The binder covers a surface of Cas6/Cse3/CasE, a type I-E CRISPR-associated protein from Nocardioides sp. GY 10113, where strands bearing both charged and hydrophobic side chains meet a short helix and nearby loops.

Target sequence: MLFLTHVPAHHERLRGLRSYRDRAVLHRRVMSLFGDLGGGNTARERGNVLFRVTADGLLVSSTVAPAAGGVRTKDASALLQLPAGVAVQGAVVINPALTKNRTRDGSVRRTRETLPEDEVPNWLAGRLSGMRAVAVRGVRRETVTRAGTPLVLDAVTFDAVTDDPAQIGSVLTAGIGKAKAYGAGMVTLAPRR

Starting nanobody: QVQLQESGGGLVQAGGSLRLSCAASGTISRFDTMGWYRQAPGKEREFVAAIIWSGSASYADSVKGRFTISRDNAKNTVYLQMNSLKPEDTAVYYCAVFNLENVANFEDDYWGQGTQVTVSS

Predicted complex (target, then binder):
Amino acid sequence: MLFLTHVPAHHERLRGLRSYRDRAVLHRRVMSLFGDLGGGNTARERGNVLFRVTADGLLVSSTVAPAAGGVRTKDASALLQLPAGVAVQGAVVINPALTKNRTRDGSVRRTRETLPEDEVPNWLAGRLSGMRAVAVRGVRRETVTRAGTPLVLDAVTFDAVTDDPAQIGSVLTAGIGKAKAYGAGMVTLAPRR
Amino acid sequence: QVQLQESGGGLVQAGGSLRLSCAASGTISRFDTMGWYRQAPGKEREFVAAIIWSGSASYADSVKGRFTISRDNAKNTVYLQMNSLKPEDTAVYYCAVFNLENVANFEDDYWGQGTQVTVSS
């Protein structure tokens, strides 16, 4: 099962927020839309709960329908059954963080760097398992926070062609990359005629 | 582009059954999802059941085992068989068709006008 939910900006679970920049706060508000998923700190993974900030609220994906009222939920499970060879438009927010080993004075050090924007297309193509002919159409970079710590996010749009439905199903349900709890990793696809 | 017409609502006693129908006219994507939603007085619209073009169905927990969704692709019609009805099933039931070419755009979804279901105790 794959559900998409629109949470309007005026929803009671988003009340009192002046902005969506603190992604730890948003994480808690998004999780409050669901009933008891069990697992305590693994509840997000149990429901495959991902989200994206939009102009008019939140878009949430999950394998369990939300329990809260005041939202619009649709079953998007048909996307899990797209055959190979279908042209799609896609969108995803990613966290472009890299860990690199660098040699300095004969020792190797691990550093955290931000993926340059012109390297995002190759990075994304490697993460969109089950898709081919990935063509990035736009990248918009911003910095938000996670409990006071900076968090870089890239909003990416792309075209692709489906190649392996099972791998695409995993991408759509589990998401890609880091920071899934904080508004990254949610892939949406729309088949084209 | 798509127009939806619900039928089959009415008044029924608890434990009874109803069958809702929704006929879609116009051009429907081969990757569509057809579904049923409901809105009780003073409550928000909620998901009931959906069925994709391949016939795979999903249900809200509150209706599992009592409701069955089906579709006739030749007639572009979706059905909701509602058995073992309870007073809490009282609502306006809406048919919806989601065009997957616009799946993330909730403003482009197609909705019917709704049909009243009333379950008396």
């Amino acid at each position: 099962m794959l559900f998409l939910t629109h949470v309007p900006a005026h929803h009671e679970r988003l009340r009192g927020l002046r902005s969506y920049r603190d992604r730890a706060v948003l994480h808690r508000r998004v999780m409050s839309l669901f009933g008891d998923l069990g697992g305590g700190n693994t509840a997000r993974e149990r429901g495959n709960v991902l989200f994206r900030v939009t102009a008019d609220g939140l878009l949430v994906s999950s394998t369990v329908a939300p329990a809260a009222g005041g939202v619009r939920t649709k079953d998007a499970s048909a996307l899990l059954q797209l055959p190979a060879g279908v042209a799609v438009q896609g969108a995803v927010v990613i966290n472009p963080a890299l860990t690199k080993n660098r040699t300095r004075d004969g020792s190797v050090r691990r550093t955290r760097e931000t993926l340059p924007e012109d390297e995002v297309p190759n990075w994304l193509a490697g993460r969109l398992s089950g898709m081919r002919a990935v063509a990035v159409r736009g990248v918009r970079r911003e910095t938000v926070t996670r409990a006071g710590t900076p968090l870089v996010l890239d909003a990416v749009t792309f075209d692709a062609v489906t190649d392996d439905p099972a791998q695409i199903g995993s991408v759509l349900t589990a998401g890609i990359g880091k920071a899934k709890a904080y508004g990254a990793g949610m892939v949406t696809l729309a088949p084209r005629r | 582009q798509v127009q939806l017409q619900e039928s089959g609502g009415g008044l029924v006693q608890a434990g009874g059954s109803l069958r809702l129908s929704c006929a879609a006219s116009g051009t429907i994507s081969r990757f569509d999802t057809m579904g049923w939603y409901r809105q009780a007085p003073g409550k928000e619209r909620e998901f009931v059941a959906a069925i994709i073009w391949s016939g795979s169905a999903s249900y809200a927990d509150s209706v599992k085992g009592r409701f069955t969704i089906s579709r006739d692709n030749a007639k572009n019609t979706v059905y909701l068989q509602m058995n073992s009805l309870k007073p809490e099933d009282t609502a306006v039931y809406y048919c919806a068709v989601f065009n997957l070419e616009n799946v993330a755009n909730f403003e482009d979804d197609y909705w019917g006008q709704g049909t009243q279901v009333t379950v008396s105790s």

Numbering runs sequentially along each chain, not by an antibody scheme. Structures and binding effects, however plausible, are computed rather than measured. Each step modifies the current lead, the best design so far.

## Step 1: I52V + F106Q

Binder I52 rests on target S77, A78 and Q81, and F106 on L4, T5, H6, L59, R72 and K74. What do valine and glutamine do here?

Prediction: Predicted affinity falls sharply, and no reliable pose emerges. Lost hydrophobic packing is plausible, but neither substitution is isolated.

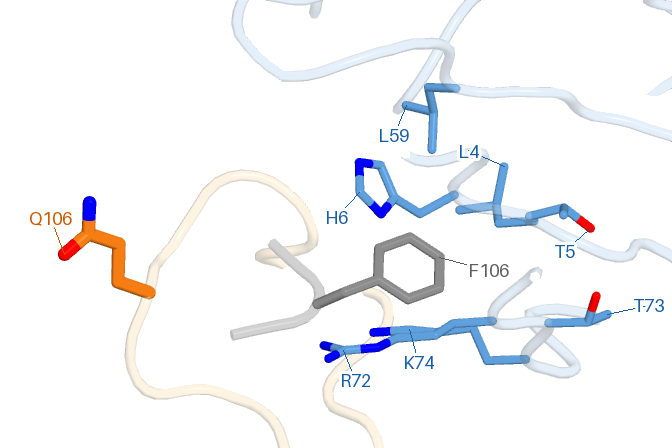
F106Q on the earlier pose near target L4, H6 and L59, with the old side chain gray, the new orange and target residues blue. These views use one predicted model apiece and draw its polar contacts as dashes; the text goes by what most predictions agree on, which may be fewer bonds.

## Step 2: F98Y + L100Y

In CDR3, F98 touches target K74, while L100 meets A78, L79 and P191. What if both become tyrosine?

Prediction: Predicted binding is greatly improved, and both are carried forward. Y98 adds a hydrogen bond to the target's D75 backbone, and Y100 extends its packing to L82. Either could contribute.

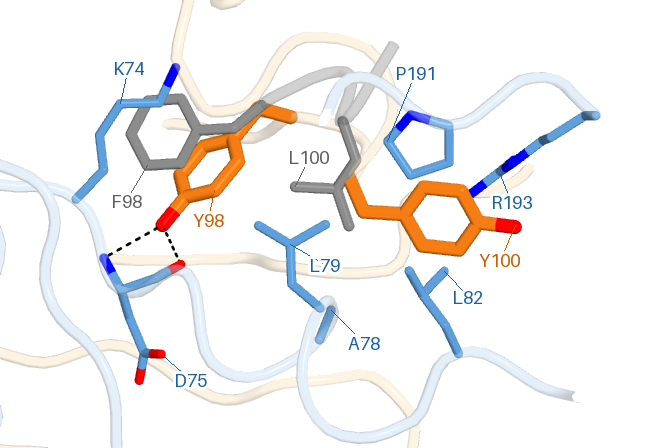
F98Y + L100Y beside target K74, D75, L82 and P191.

## Step 3: Y98H

Binder Y98 lies against target K74 and D75, bonding to the latter's backbone. Can histidine stand in?

Prediction: The variant badly underperforms in silico, with no dependable pose. The shorter ring may not reach that backbone.

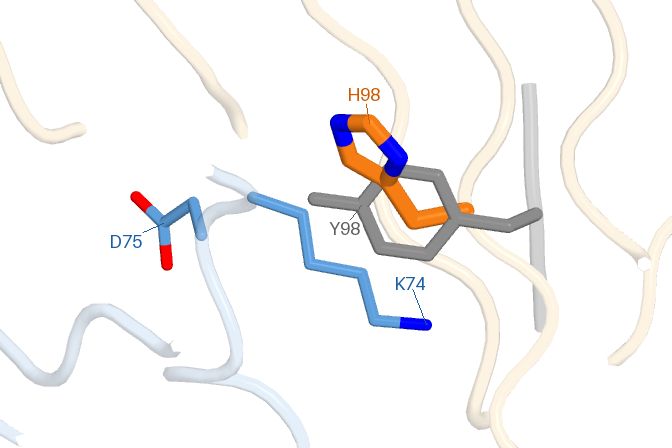
Y98H beside target K74 and D75.

## Step 4: S56Q + S58G

In CDR2, S56 grazes target Q81, while S58 contacts M1 and F3 and hydrogen-bonds to D75. What follows from lengthening one and trimming the other?

Prediction: The predicted effect is strongly negative, and placement is uncertain. Glycine removes a bonding hydroxyl, though glutamine may also matter.

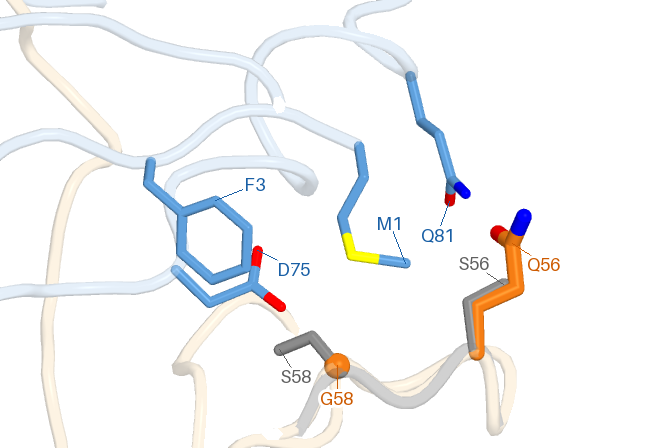
S56Q + S58G on the earlier pose, near target D75 and Q81.

## Step 5: S58G + Y98F

Binder S58 and Y98 both hydrogen-bond to target D75. What happens without their hydroxyls?

Prediction: Predicted affinity decreases steeply. No convincing complex forms, perhaps because D75 loses these partners.

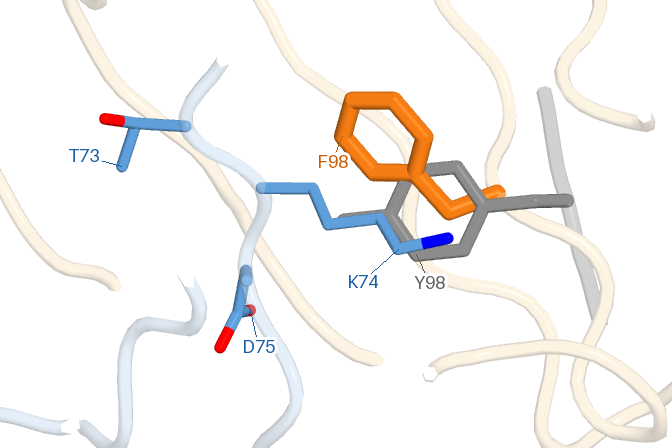
Y98F beside target T73, K74 and D75.

## Step 6: D32T + S58Y

D32, in CDR1, brushes target A78, and binder S58 bonds to D75. How do threonine and a bulky tyrosine fare?

Prediction: Predicted binding is much reduced. T32 has no steady contact, while Y58 meets target M1 and S77 and bonds to Q81. The pose shifts, and losing binder Y37's bond to target T73 and Y100's contact with L82 may explain the cost.

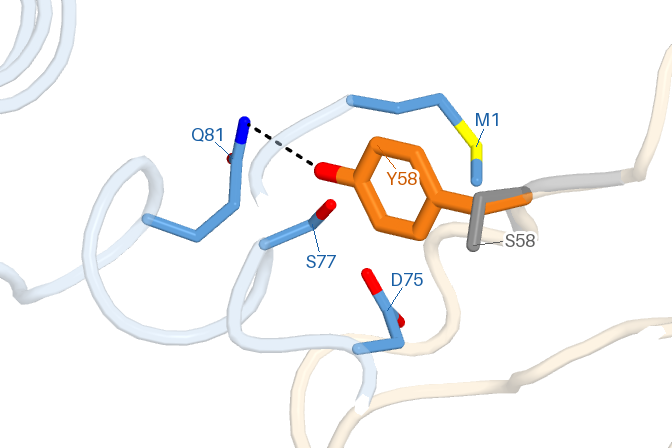
S58Y near target M1, S77 and Q81, with the old binder overlaid on the new pose.

## Step 7: S58D + F106K

Binder S58 partners target D75, and F106 covers the strands around L4 and L59. What if both carry charges?

Prediction: Predicted affinity falls a long way. The binder docks differently, with D58 bonding to target Q81 but close to acidic D75, and K106 only skimming D56. Repulsion and lost packing could both contribute.

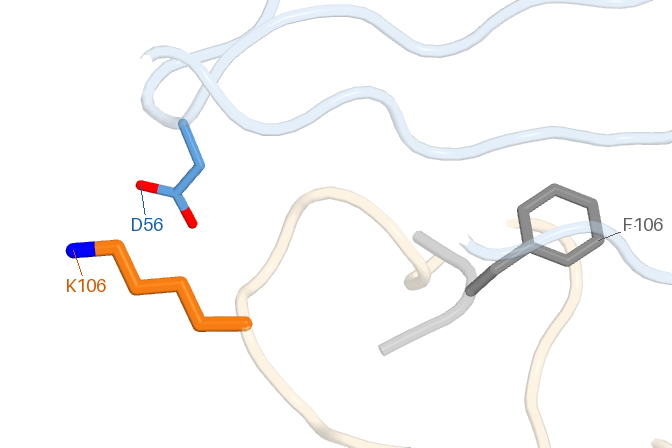
F106K near target D56, with the old binder overlaid on the new pose.

## Step 8: E101M

E101, in CDR3, forms a salt bridge with target R193. What comes of trading it for methionine?

Prediction: Predicted affinity rises, and E101M joins the current lead. In a shifted pose, M101 lies on target L82 and P191 and makes a backbone-to-backbone hydrogen bond with A190. Binder Y37 switches its bond from T73 to D75. Hydrophobic packing probably outweighs the salt bridge.

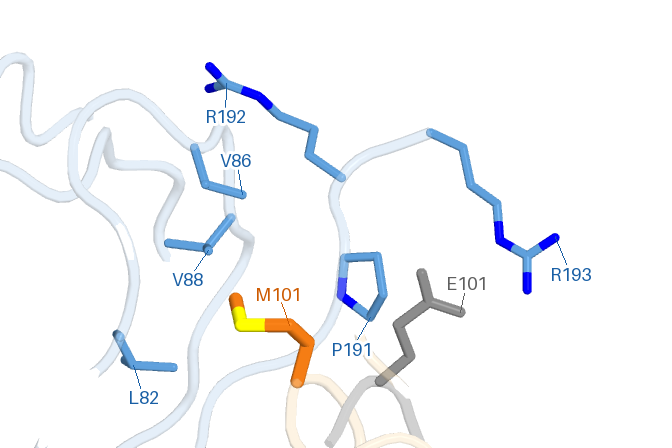
E101M among target L82, V86, P191 and R193.

## Step 9: R30S

R30, in CDR1, only just reaches target P83. Does shortening it to serine matter?

Prediction: The predicted effect is large and negative. S30 makes no lasting contact, the pose moves, and binder Y37 lets go of target K74 and D75. The arginine's faint contact does not explain this.

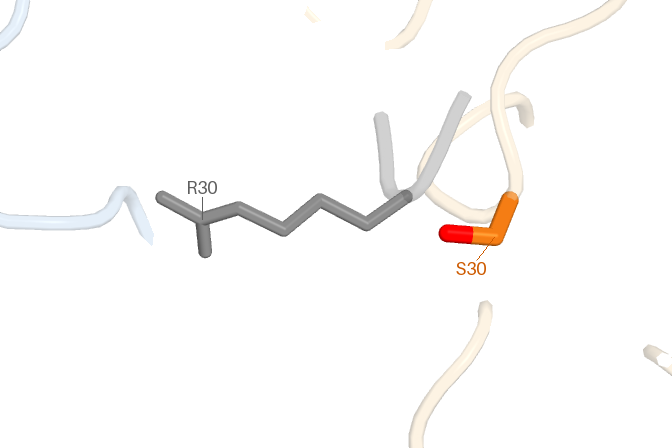
R30S with the old binder overlaid on the new pose and no target residue close enough to draw.

## Step 10: Y98F + M101E

Binder Y98 bonds to target D75, and M101 touches L82 and P191. What if both revert?

Prediction: Predicted binding is severely reduced, with no trustworthy pose. This variant differs from the step 2 design only by Y98's hydroxyl, which suggests that group matters.

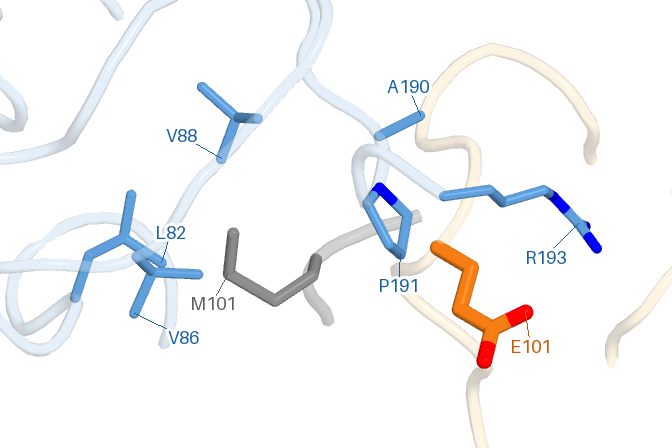
M101E on the earlier pose, near target L82, P191 and R193.

## Step 11: F106D

Binder F106 sits against target R72 and K74 as well as L4 and L59. How does a negative charge do there?

Prediction: It underperforms in silico by a wide margin. D106 forms a salt bridge with R72, which apparently cannot replace the ring's broad packing.

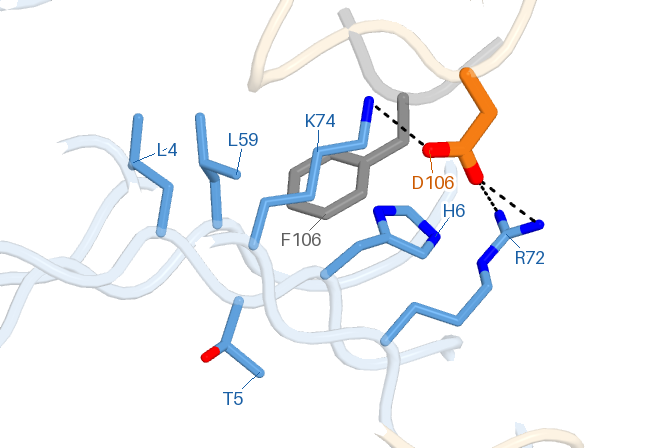
F106D beside target L4, L59, R72 and K74.

## Step 12: Y98M + D109N

Binder Y98 bonds to target D75, while D109, also in CDR3, pairs with K74's charge. Will methionine and asparagine serve?

Prediction: Predicted affinity decreases greatly, and the pose is unresolved. The pair removes both a hydroxyl and a charge, so their effects cannot be separated.

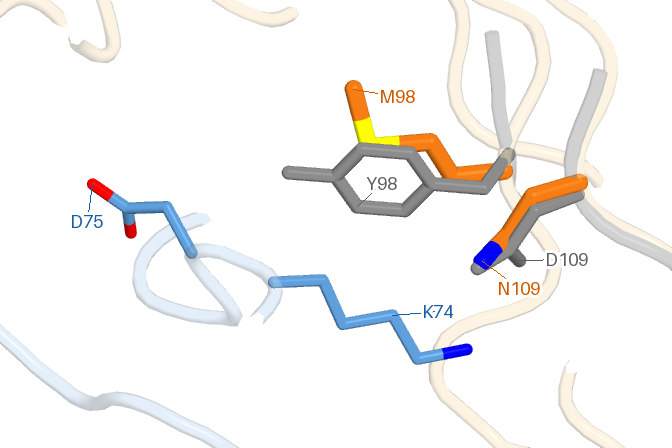
Y98M + D109N beside target K74 and D75.

## Step 13: F106N

Binder F106 spans the target's strands from L59 to K74. What about a small, neutral, polar residue?

Prediction: Predicted binding is far reduced. N106 hydrogen-bonds to target H6 and K74 but leaves L4 and L59, suggesting that hydrophobic coverage counts for more.

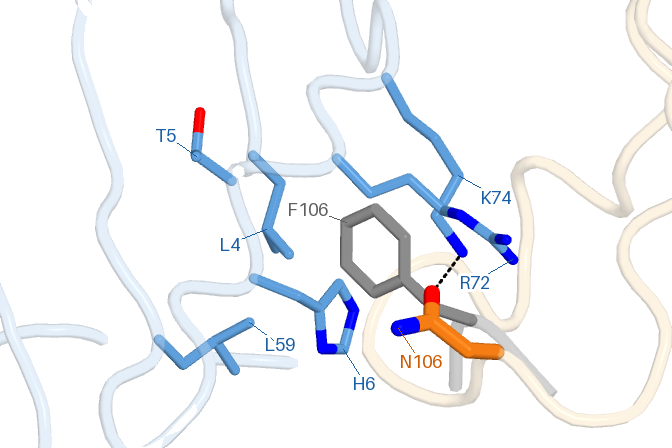
F106N beside target L4, H6, L59 and K74.

## Step 14: M101Y + A104Q

In CDR3, M101 contacts target L82 and P191, and A104 touches T188. Is there room for larger side chains?

Prediction: Predicted affinity falls heavily. The pose shifts, Y101 rests only on target A190, and Q104 finds no stable partner. Binder V103 also loses K74 and L79, so either substitution may displace the loop.

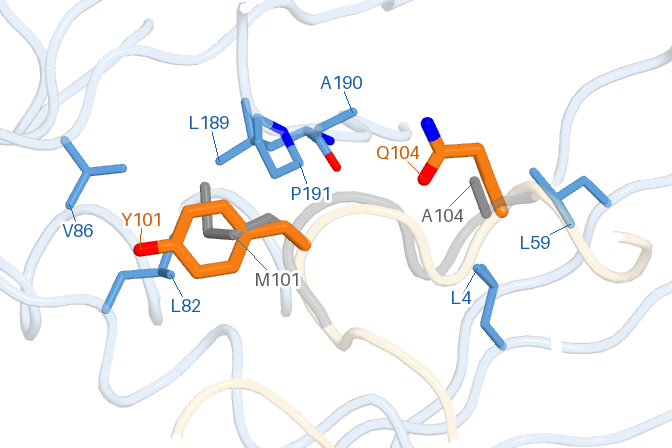
M101Y + A104Q near target L82, A190 and P191.

## Step 15: W53R + S58Y

In CDR2, W53 has no persistent target contact, and S58 bonds to D75. What do arginine and tyrosine bring?

Prediction: The pair outperforms the current lead in silico and is kept. Y58 settles against target S77 and A78, while R53 makes no steady contact. Helix packing may help, but S58Y had a different partner substitution and background in step 6, and cannot take sole credit.

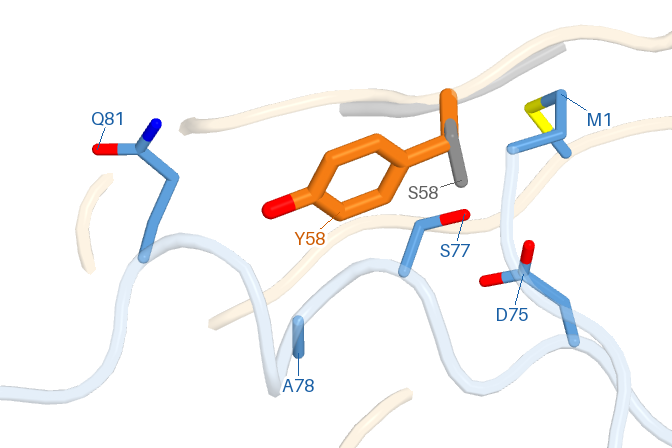
S58Y beside target D75, S77 and A78.

## Step 16: Y98F + Y100P

Binder Y98 bonds to target D75, and Y100 lies on A78 and L82. How are phenylalanine and proline received?

Prediction: The predicted effect is strongly negative, leaving no reliable pose. Y98's hydroxyl is gone, and proline may also distort CDR3.

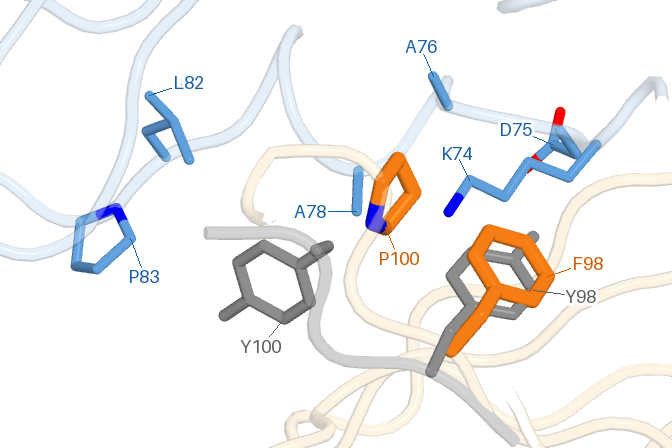
Y98F + Y100P on the earlier pose, near target D75, A78 and L82.

## Step 17: Y98W

Binder Y98 offers target K74 and D75 a ring and a hydrogen-bond donor. Can tryptophan, which has both, do the same job?

Prediction: Predicted affinity decreases sharply. W98 keeps the packing and backbone bond, but binder Y37 loses target K74, and E107 its salt bridge with R72. The larger ring may disturb the surrounding fit.

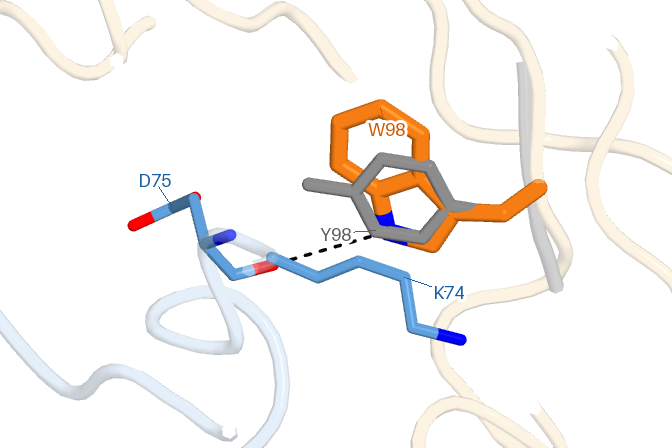
Y98W beside target K74 and D75.

## What the target wants

The best design comes from step 15 and carries W53R + S58Y + F98Y + L100Y + E101M. It far outperforms the start in silico, with a confidently modelled interface.

Final sequence: QVQLQESGGGLVQAGGSLRLSCAASGTISRFDTMGWYRQAPGKEREFVAAIIRSGSAYYADSVKGRFTISRDNAKNTVYLQMNSLKPEDTAVYYCAVYNYMNVANFEDDYWGQGTQVTVSS

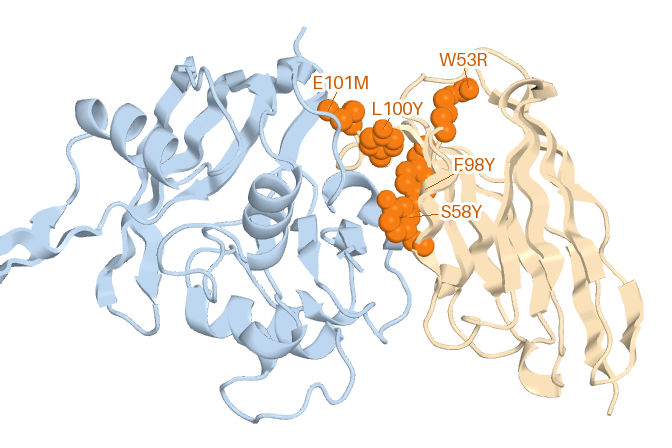
The final complex, with the target pale blue, the binder pale orange and substituted side chains as orange spheres.

The predictions favor an interface carried mainly by CDR3. Binder position 98 wants tyrosine, apparently for its size as well as its bond to the target's D75 backbone, which framework Y37 also engages. Position 106 wants a hydrophobic ring across the strands around target L4 and L59. Binder Y100 and M101 cover target L82, V103 packs between L4 and L79, and acidic E107 and D109 pair with R72 and K74. In CDR2, Y58 suits the target's helix, at least alongside R53.

The predictions argue against polar or charged replacements for F106, and against other rings at 98. A new hydrogen bond or salt bridge need not repay lost packing, and even a peripheral residue such as binder R30 deserves caution.